Sequence variants of a helical minibinder

The target is 2-amino-4-hydroxy-6-hydroxymethyldihydropteridine pyrophosphokinase from unclassified Candidatus Omnitrophota.

Target sequence: MVTCYIGIGSNLGDRRKNITLAIDKINQLQDSRVTKISSIIETEPQGGPLQGKFLNACLEVQTELAARELLKNLQNIESELGRVRTVKYGPRTIDLDILLFNNEEIKDEDLTVPHPKMLEREFVLTPLKEIAPAQVLNLLNADNQKN

Starting binder sequence: MSPEERRAVESILEAFEPLDANGNENARELLEDFLEELYENFPPSVVAAYQQGYEEMERDLAQ

Predicted structure:
């Protein structure tokens, strides 16, 4: 059983309902349990036309899944919940990102943990800092010095 | 209410009840939004069973 942190976002449809459904789906994964939910943050669009506000939160999850298995399951959940089809870059009802996976460092073709943009994104860092213990946050500071 | 809807309601209650019991205010807010939609989409007897207690709600949703 490992502790991981998952970023969750929604900018289409009933955004709070999308977050609720995603948490339910994660909780249905084999040997996985959502153990903490951060505050939900809303960010206004920065001048882009026709953009809805984005809701973001962070989840603490206990899992026996390996990181790549977790990623595959999160992608399936995104697909199941985000089946609204538009042109090739259509809006997503839900985005799920692995931010941290215990103290592991993973750098594969399609999976990088800790998440590569996490330190640049206040809408990720703020909810993460709300629920992650100091020991976890200290790991981020150490990694910030070097890869 | 369809059996699929009953399973979905039970799954969400099962996912959120432990978080709510631990005082996670954010989980409570999401559950409250879901319950408001439940009231609009399910018979009052299902909603009333939940309001009486989680234990009774779980048992009665199977009927």
């Amino acid at each position: 059983m490992v502790t991981c942190y998952i970023g969750i976002g929604s900018n289409l449809g009933d955004r709070r309902k999308n977050i609720t459904l995603a948490i339910d789906k994660i909780n249905q994964l084999q040997d996985s349990r959502v153990t903490k939910i951060s505050s939900i943050i809303e960010t206004e669009p920065q001048g882009g036309p026709l953009q809805g506000k984005f809701l973001n939160a962070c989840l603490e999850v206990q899992t026996e899944l390996a990181a790549r298995e977790l990623l595959k399951n999160l992608q399936n959940i995104e697909s199941e919940l985000g089946r609204v089809r538009t042109v090739k870059y259509g809006p997503r009802t839900i985005d799920l990102d692995i931010l941290l996976f215990n103290n592991e460092e993973i750098k594969d073709e399609d999976l990088t943990v800790p998440h590569p943009k996490m330190l640049e994104r206040e809408f990720v860092l703020t909810p993460l800092k709300e629920i992650a213990p100091a020991q976890v946050l200290n790991l981020l500071n150490a990694d910030n010095q070097k890869n | 209410m369809s059996p699929e809807e009953r399973r979905a309601v039970e799954s969400i209650l099962e996912a959120f009840e432990p978080l709510d019991a631990n005082g996670n205010e954010n989980a409570r807010e999401l559950l409250e939004d879901f319950l408001e939609e439940l009231y609009e989409n399910f018979p009052p007897s299902v909603v009333a069973a939940y309001q009486q207690g989680y234990e009774e709600m779980e048992r009665d949703l199977a009927q």

All structures and binding effects described here are predicted by computation, not measured in a laboratory.

1. Problem: What does L30W, in the binder's second helix, do to the starting design? Solution: Predicted binding is reduced, so the starting design remains the parent sequence, on which the next variant is built. Binder Leu30 rests against target Arg16 and Ile40, whereas the tryptophan variant cannot be placed reliably on the target. The indole ring may be too bulky for this space.

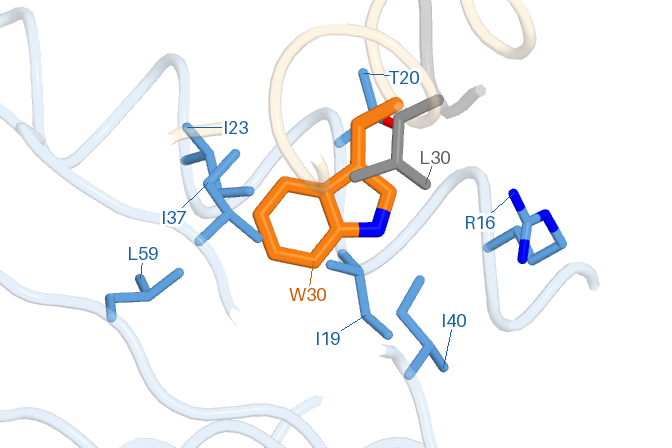
L30W is overlaid on the parent pose, with the old side chain gray, the new one orange, and target residues, including Arg16 and Ile40, blue. Throughout, dashed lines are the polar contacts of just the one model drawn; the text follows the consensus of the predictions, so the two can differ.

2. Problem: How does N26M, early in the binder's second helix, fare? Solution: It is predicted to impair binding and is dropped. Binder Asn26 hydrogen-bonds to the backbone of target Ile37 and Ser38 and lies against both, as well as Ser39. The variant's binding position is uncertain, perhaps because methionine lacks the amide that suits exposed backbone.

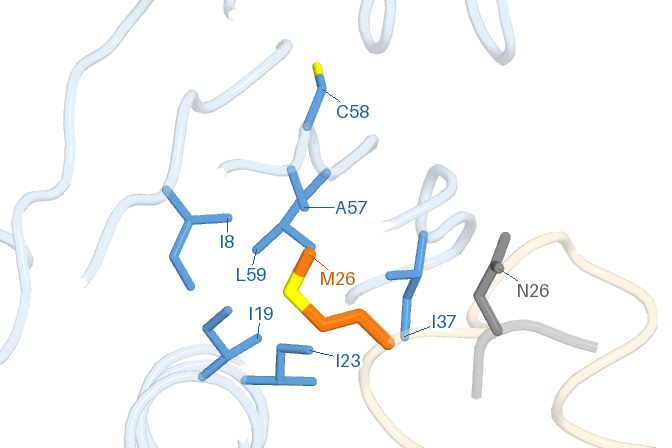
N26M is overlaid on the parent pose near target Ile19, Ile23 and Ile37.

3. Problem: What follows from Y39K in the binder's second helix? Solution: Predicted binding is improved, and the mutation joins the parent sequence. Neither the tyrosine nor the lysine keeps a consistent contact with the target, so the contacts do not explain the gain.

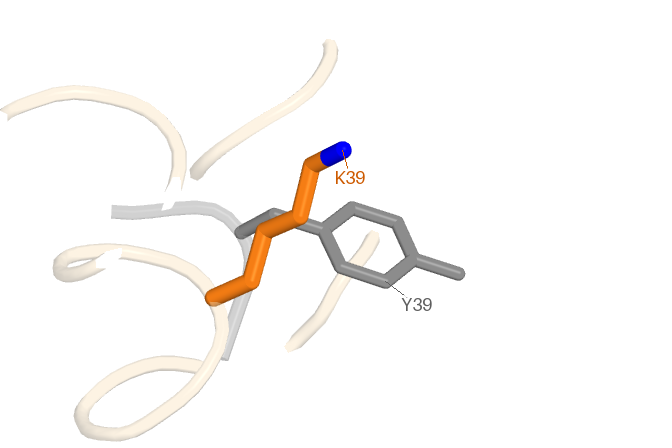
Y39K is shown with no target residue close enough to draw.

4. Problem: F34Y adds a hydroxyl to a ring in the binder's second helix. What is the effect? Solution: Predicted binding is stronger, and the mutation is kept. Binder Phe34 only grazes target Thr20, while Tyr34 settles against it. Elsewhere, binder Asn26 gains packing with target Ile37, and binder Glu37 loses packing with target Lys17. Tyrosine's longer reach and polar tip may suit this partly polar face of the target helix.

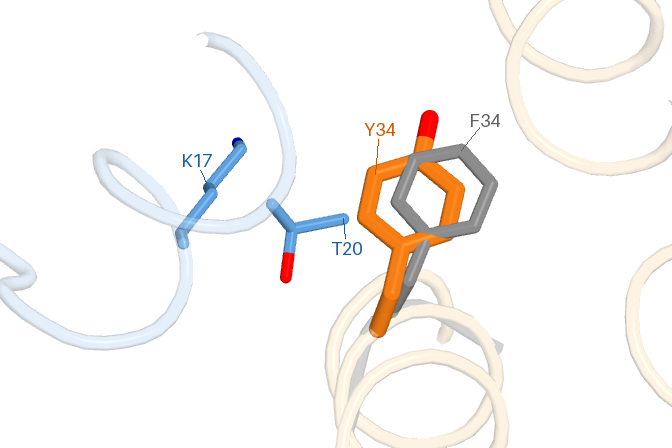
F34Y is shown beside target Lys17 and Thr20.

5. Problem: E14R reverses a charge in the binder's first helix. How does the variant compare with the parent sequence? Solution: It is disfavored by the calculation and set aside. Binder Glu14 has no lasting target contact, while Arg14 makes a backbone hydrogen bond with target Arg33. Binder Leu19 gains contact with target Lys36, and binder Asn26 trades packing with target Ile37 for Ser39. Bringing two arginines together might offset the new bond, but the contacts give no clear explanation.

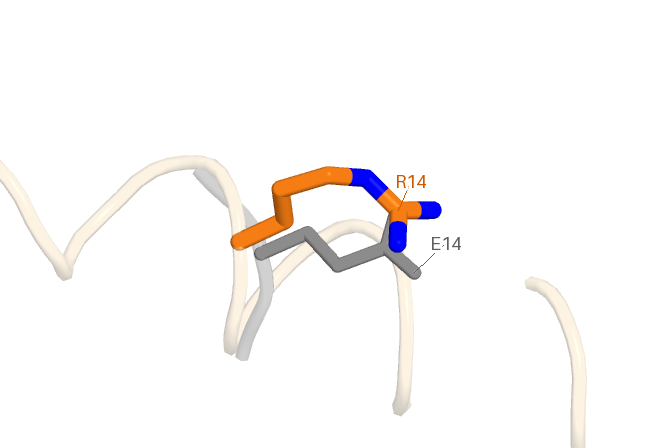
E14R is shown with no target residue within drawing distance.

6. Problem: What happens with A15Q+N24I, in the binder's first helix and the following loop? Solution: Predicted binding is much weaker, and neither mutation is kept. Binder Ala15 sits against target Asn27 and shares a backbone hydrogen bond with it, while binder Asn24 hydrogen-bonds to the backbone of target Ile37. The variant yields no dependable complex. Crowding by glutamine or loss of the loop's amide could be responsible.

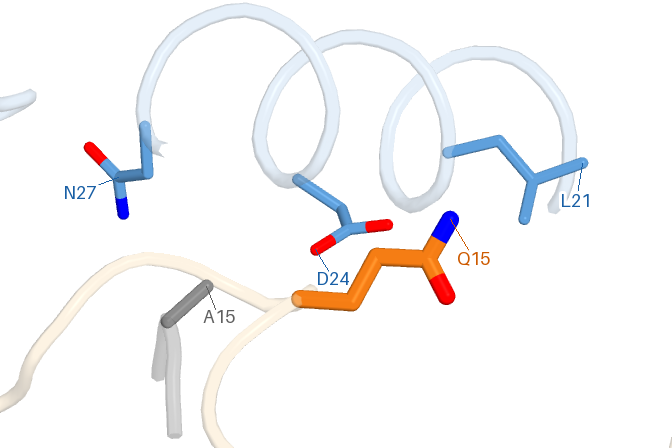
A15Q is overlaid on the parent pose near target Leu21, Asp24 and Asn27.

7. Problem: How does the binder respond to N26L? Solution: Predicted binding is greatly reduced, so binder Asn26 stays. No convincing bound arrangement emerges. Leucine is close to asparagine in size, but its side chain cannot hydrogen-bond to the backbone of target Ile37 and Ser38. Together with N26M, this suggests that the position needs polar chemistry as well as fit.

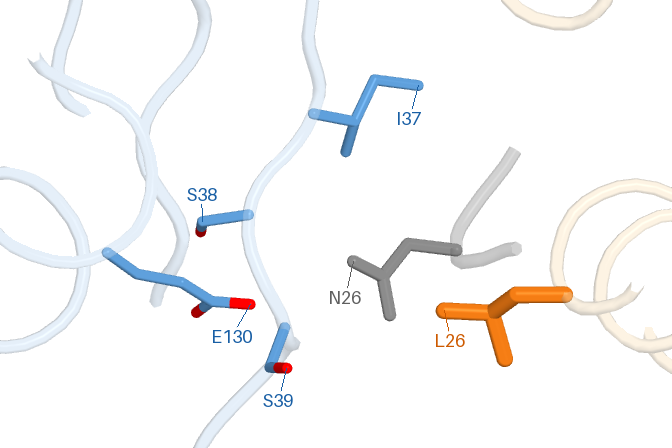
N26L is overlaid on the parent pose beside target Ile37, Ser38, Ser39 and Glu130.

8. Problem: What is the effect of S11G+N26D, one mutation in each of the binder's first two helices? Solution: The pair is strongly disfavored by the calculation and dropped. Binder Ser11 hydrogen-bonds to target Asp24 and Gln28, and binder Asn26 to the target backbone; the variant's placement is unresolved. Glycine removes the hydroxyl and tends to loosen helices, while aspartate replaces a hydrogen-bond donor with a negative charge. Either could account for the loss.

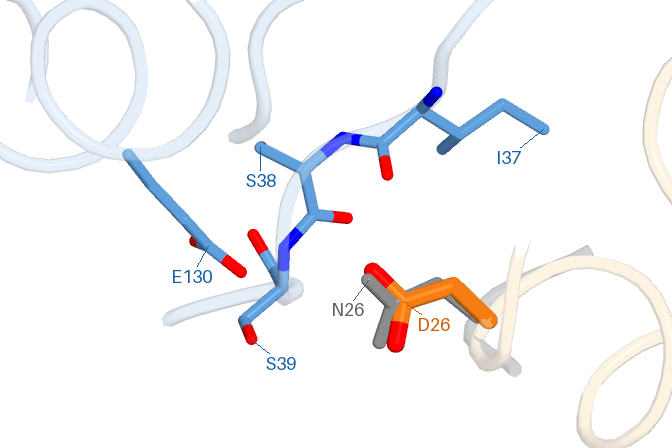
N26D is overlaid on the parent pose beside target Ile37, Ser38, Ser39 and Glu130.

9. Problem: How does the binder variant L19H+N26T fare? Solution: It is predicted to impair binding severely, and the parent sequence stands. Binder Leu19, in the first helix, lies along target strand residues Val34, Thr35 and Ile37. The variant has no trustworthy bound model. Histidine may be too polar for that patch, or threonine too short to reproduce the hydrogen bonds of binder Asn26.

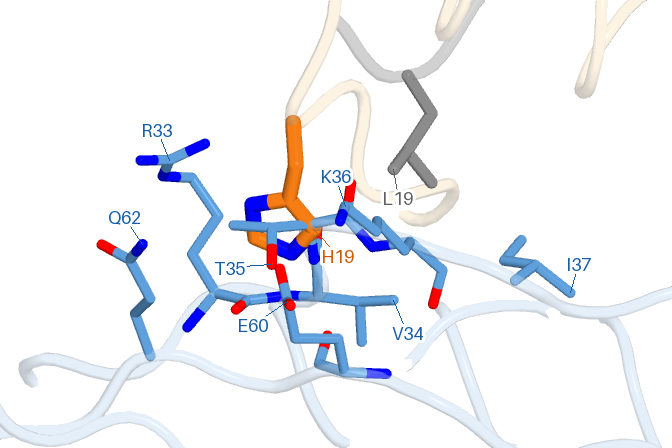
L19H is overlaid on the parent pose near target Val34, Thr35, Lys36 and Ile37.

10. Problem: What does D20I do in the binder's first helix? Solution: It is favored by the calculation and carried forward. Neither side chain touches the target consistently, so the effect is probably indirect. Binder Leu19 gains contact with target Lys36, binder Tyr34 reaches target Leu21, and binder Glu29 forms a salt bridge with target Arg16. Meanwhile, binder Asn26 loses its hydrogen bond and packing with target Ile37. The helices may sit a little differently.

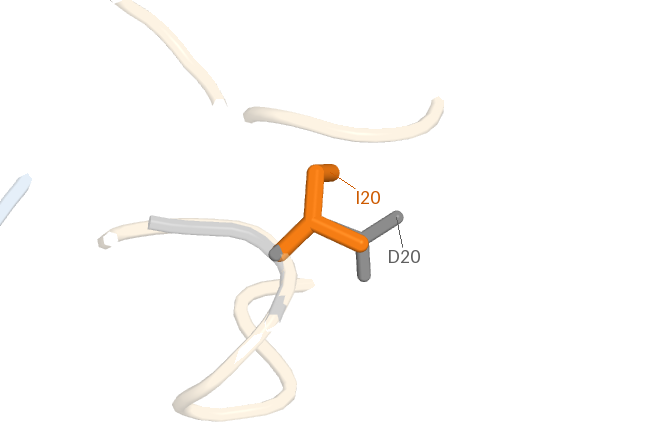
D20I is shown with no target residue near enough to draw.

11. Problem: What results from I12R+L30M in the binder? Solution: Predicted binding is far weaker, and both mutations are discarded. Binder Ile12, in the first helix, contacts target Asp24, and binder Leu30 contacts target Arg16 and Ile40. Arginine could in principle pair with aspartate, and methionine is still hydrophobic, yet the variant cannot be positioned with confidence. Both replace a branched side chain with a more flexible one, but their effects cannot be separated.

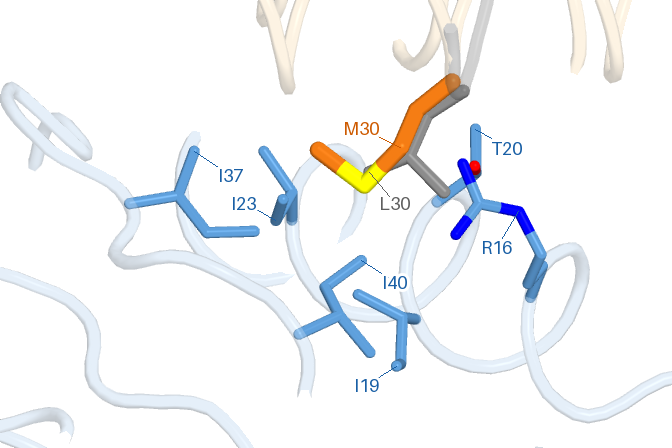
L30M is overlaid on the parent pose near target Arg16, Ile23 and Ile40.

12. Problem: How does L19Y+E37D compare with the parent sequence? Solution: Predicted binding is sharply reduced, so the pair is dropped. Binder Leu19 covers the target strand from Val34 to Ile37. Binder Glu37, in the second helix, touches target Lys17 and forms a salt bridge with it, despite the like charge of target Asp14 nearby. The variant's contacts are uncertain. Tyrosine may crowd the strand, or the shorter aspartate may reach the lysine poorly.

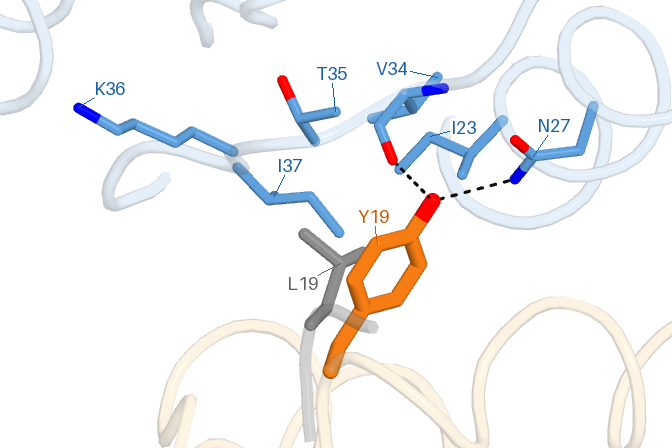
L19Y is shown with target Val34, Thr35, Lys36 and Ile37.

13. Problem: What does N24L do in the binder's loop? Solution: The calculation strongly disfavors it, and binder Asn24 stays. Leucine's side chain cannot replace the hydrogen bond to the backbone of target Ile37, and no reliable complex is found. The asparagine probably anchors or shapes the loop, which would also fit the result for A15Q+N24I.

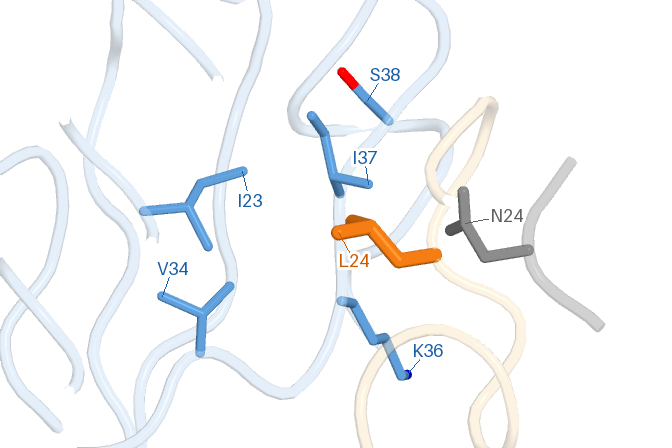
N24L is overlaid on the parent pose near target Lys36, Ile37 and Ser38.

14. Problem: What is the outcome of E14R+E29G, in the binder's first and second helices? Solution: The pair is predicted to improve binding, and both mutations enter the parent sequence. Binder Glu14 only brushes target Arg33, and Arg14 has no persistent contact. Binder Glu29 gives up its salt bridge with target Arg16, which Gly29 scarcely reaches, while binder Asn26 gains contact with target Ser39. These changes do not readily explain the gain. E14R alone is disfavored in an earlier parent sequence, but E29G is not tested alone, so neither takes the credit.

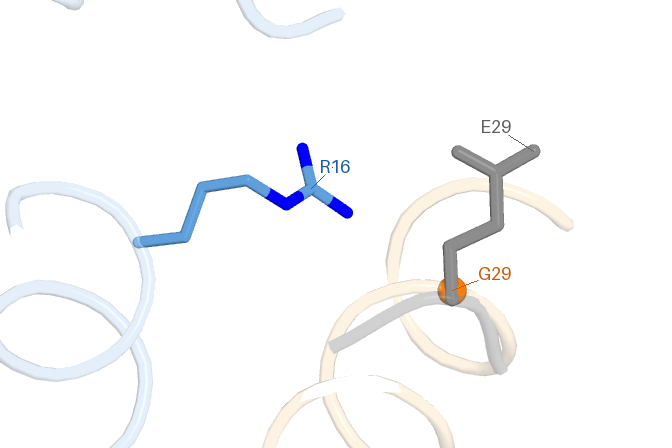
E29G is shown beside target Arg16.

15. Problem: F16Y adds a hydroxyl to a ring in the binder's first helix. What is the effect? Solution: Predicted binding is much weaker, and the mutation is not kept. Binder Phe16 presses against target Thr20 and Ile23, while the tyrosine variant has no well-defined placement. The hydroxyl may be forced into a tight, largely nonpolar space without a suitable partner.

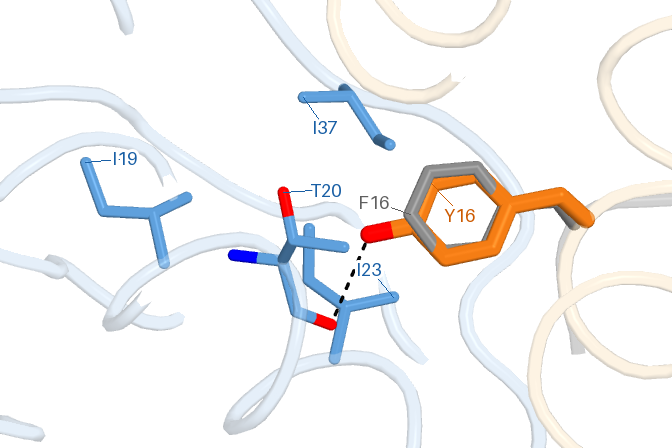
F16Y is shown with target Ile19, Thr20, Ile23 and Ile37.

16. Problem: How does I12L, which exchanges a binder residue for its isomer, fare? Solution: It is predicted to impair binding greatly, and the parent sequence stands. Binder Ile12 contacts target Asp24; Leu12 keeps that contact and adds target Thr20, while binder Asn26 loses contact with target Ser39. Different branching may shift the helix, but the contacts do not explain so large a loss.

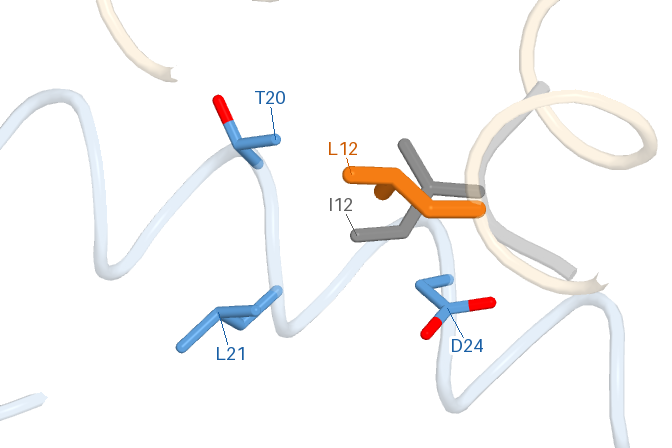
I12L is shown with target Thr20, Leu21 and Asp24.

The best design in the series carries E14R+D20I+E29G+F34Y+Y39K, and its predicted binding is far stronger than that of the starting design.

Final binder sequence: MSPEERRAVESILRAFEPLIANGNENARGLLEDYLEELKENFPPSVVAAYQQGYEEMERDLAQ

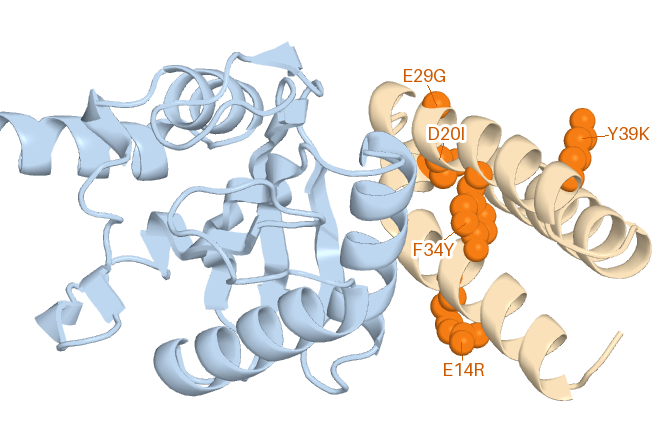
The final complex is shown with the target pale blue, the binder pale orange, and side chains that differ from the start as orange spheres.

Against this target, the predictions favor closely fitted hydrophobic side chains: binder Phe16 against target Thr20 and Ile23, binder Leu19 along the target strand from Val34 to Ile37, binder Leu30 against target Arg16 and Ile40, and binder Ile12 against target Asp24. Tyrosine is preferred to phenylalanine at binder position 34, where it meets target Lys17, Thr20 and Leu21.

They also favor asparagines at binder positions 24 and 26, which hydrogen-bond to the backbone of target Ile37 and Ser38, respectively. The final model retains the hydroxyl of binder Ser11 at target Asp24 and Gln28, the small binder Ala15 at target Asn27, and salt bridges from binder Asp33 and Glu37 to target Arg16 and Lys17, although none of these is tested alone.

The calculations disfavor hydrophobic replacements for either asparagine, tyrosine at binder position 16, tryptophan at 30, and even leucine at 12. Most of the favored mutations lie at the edge of the interface or away from it and leave its central side chains in place.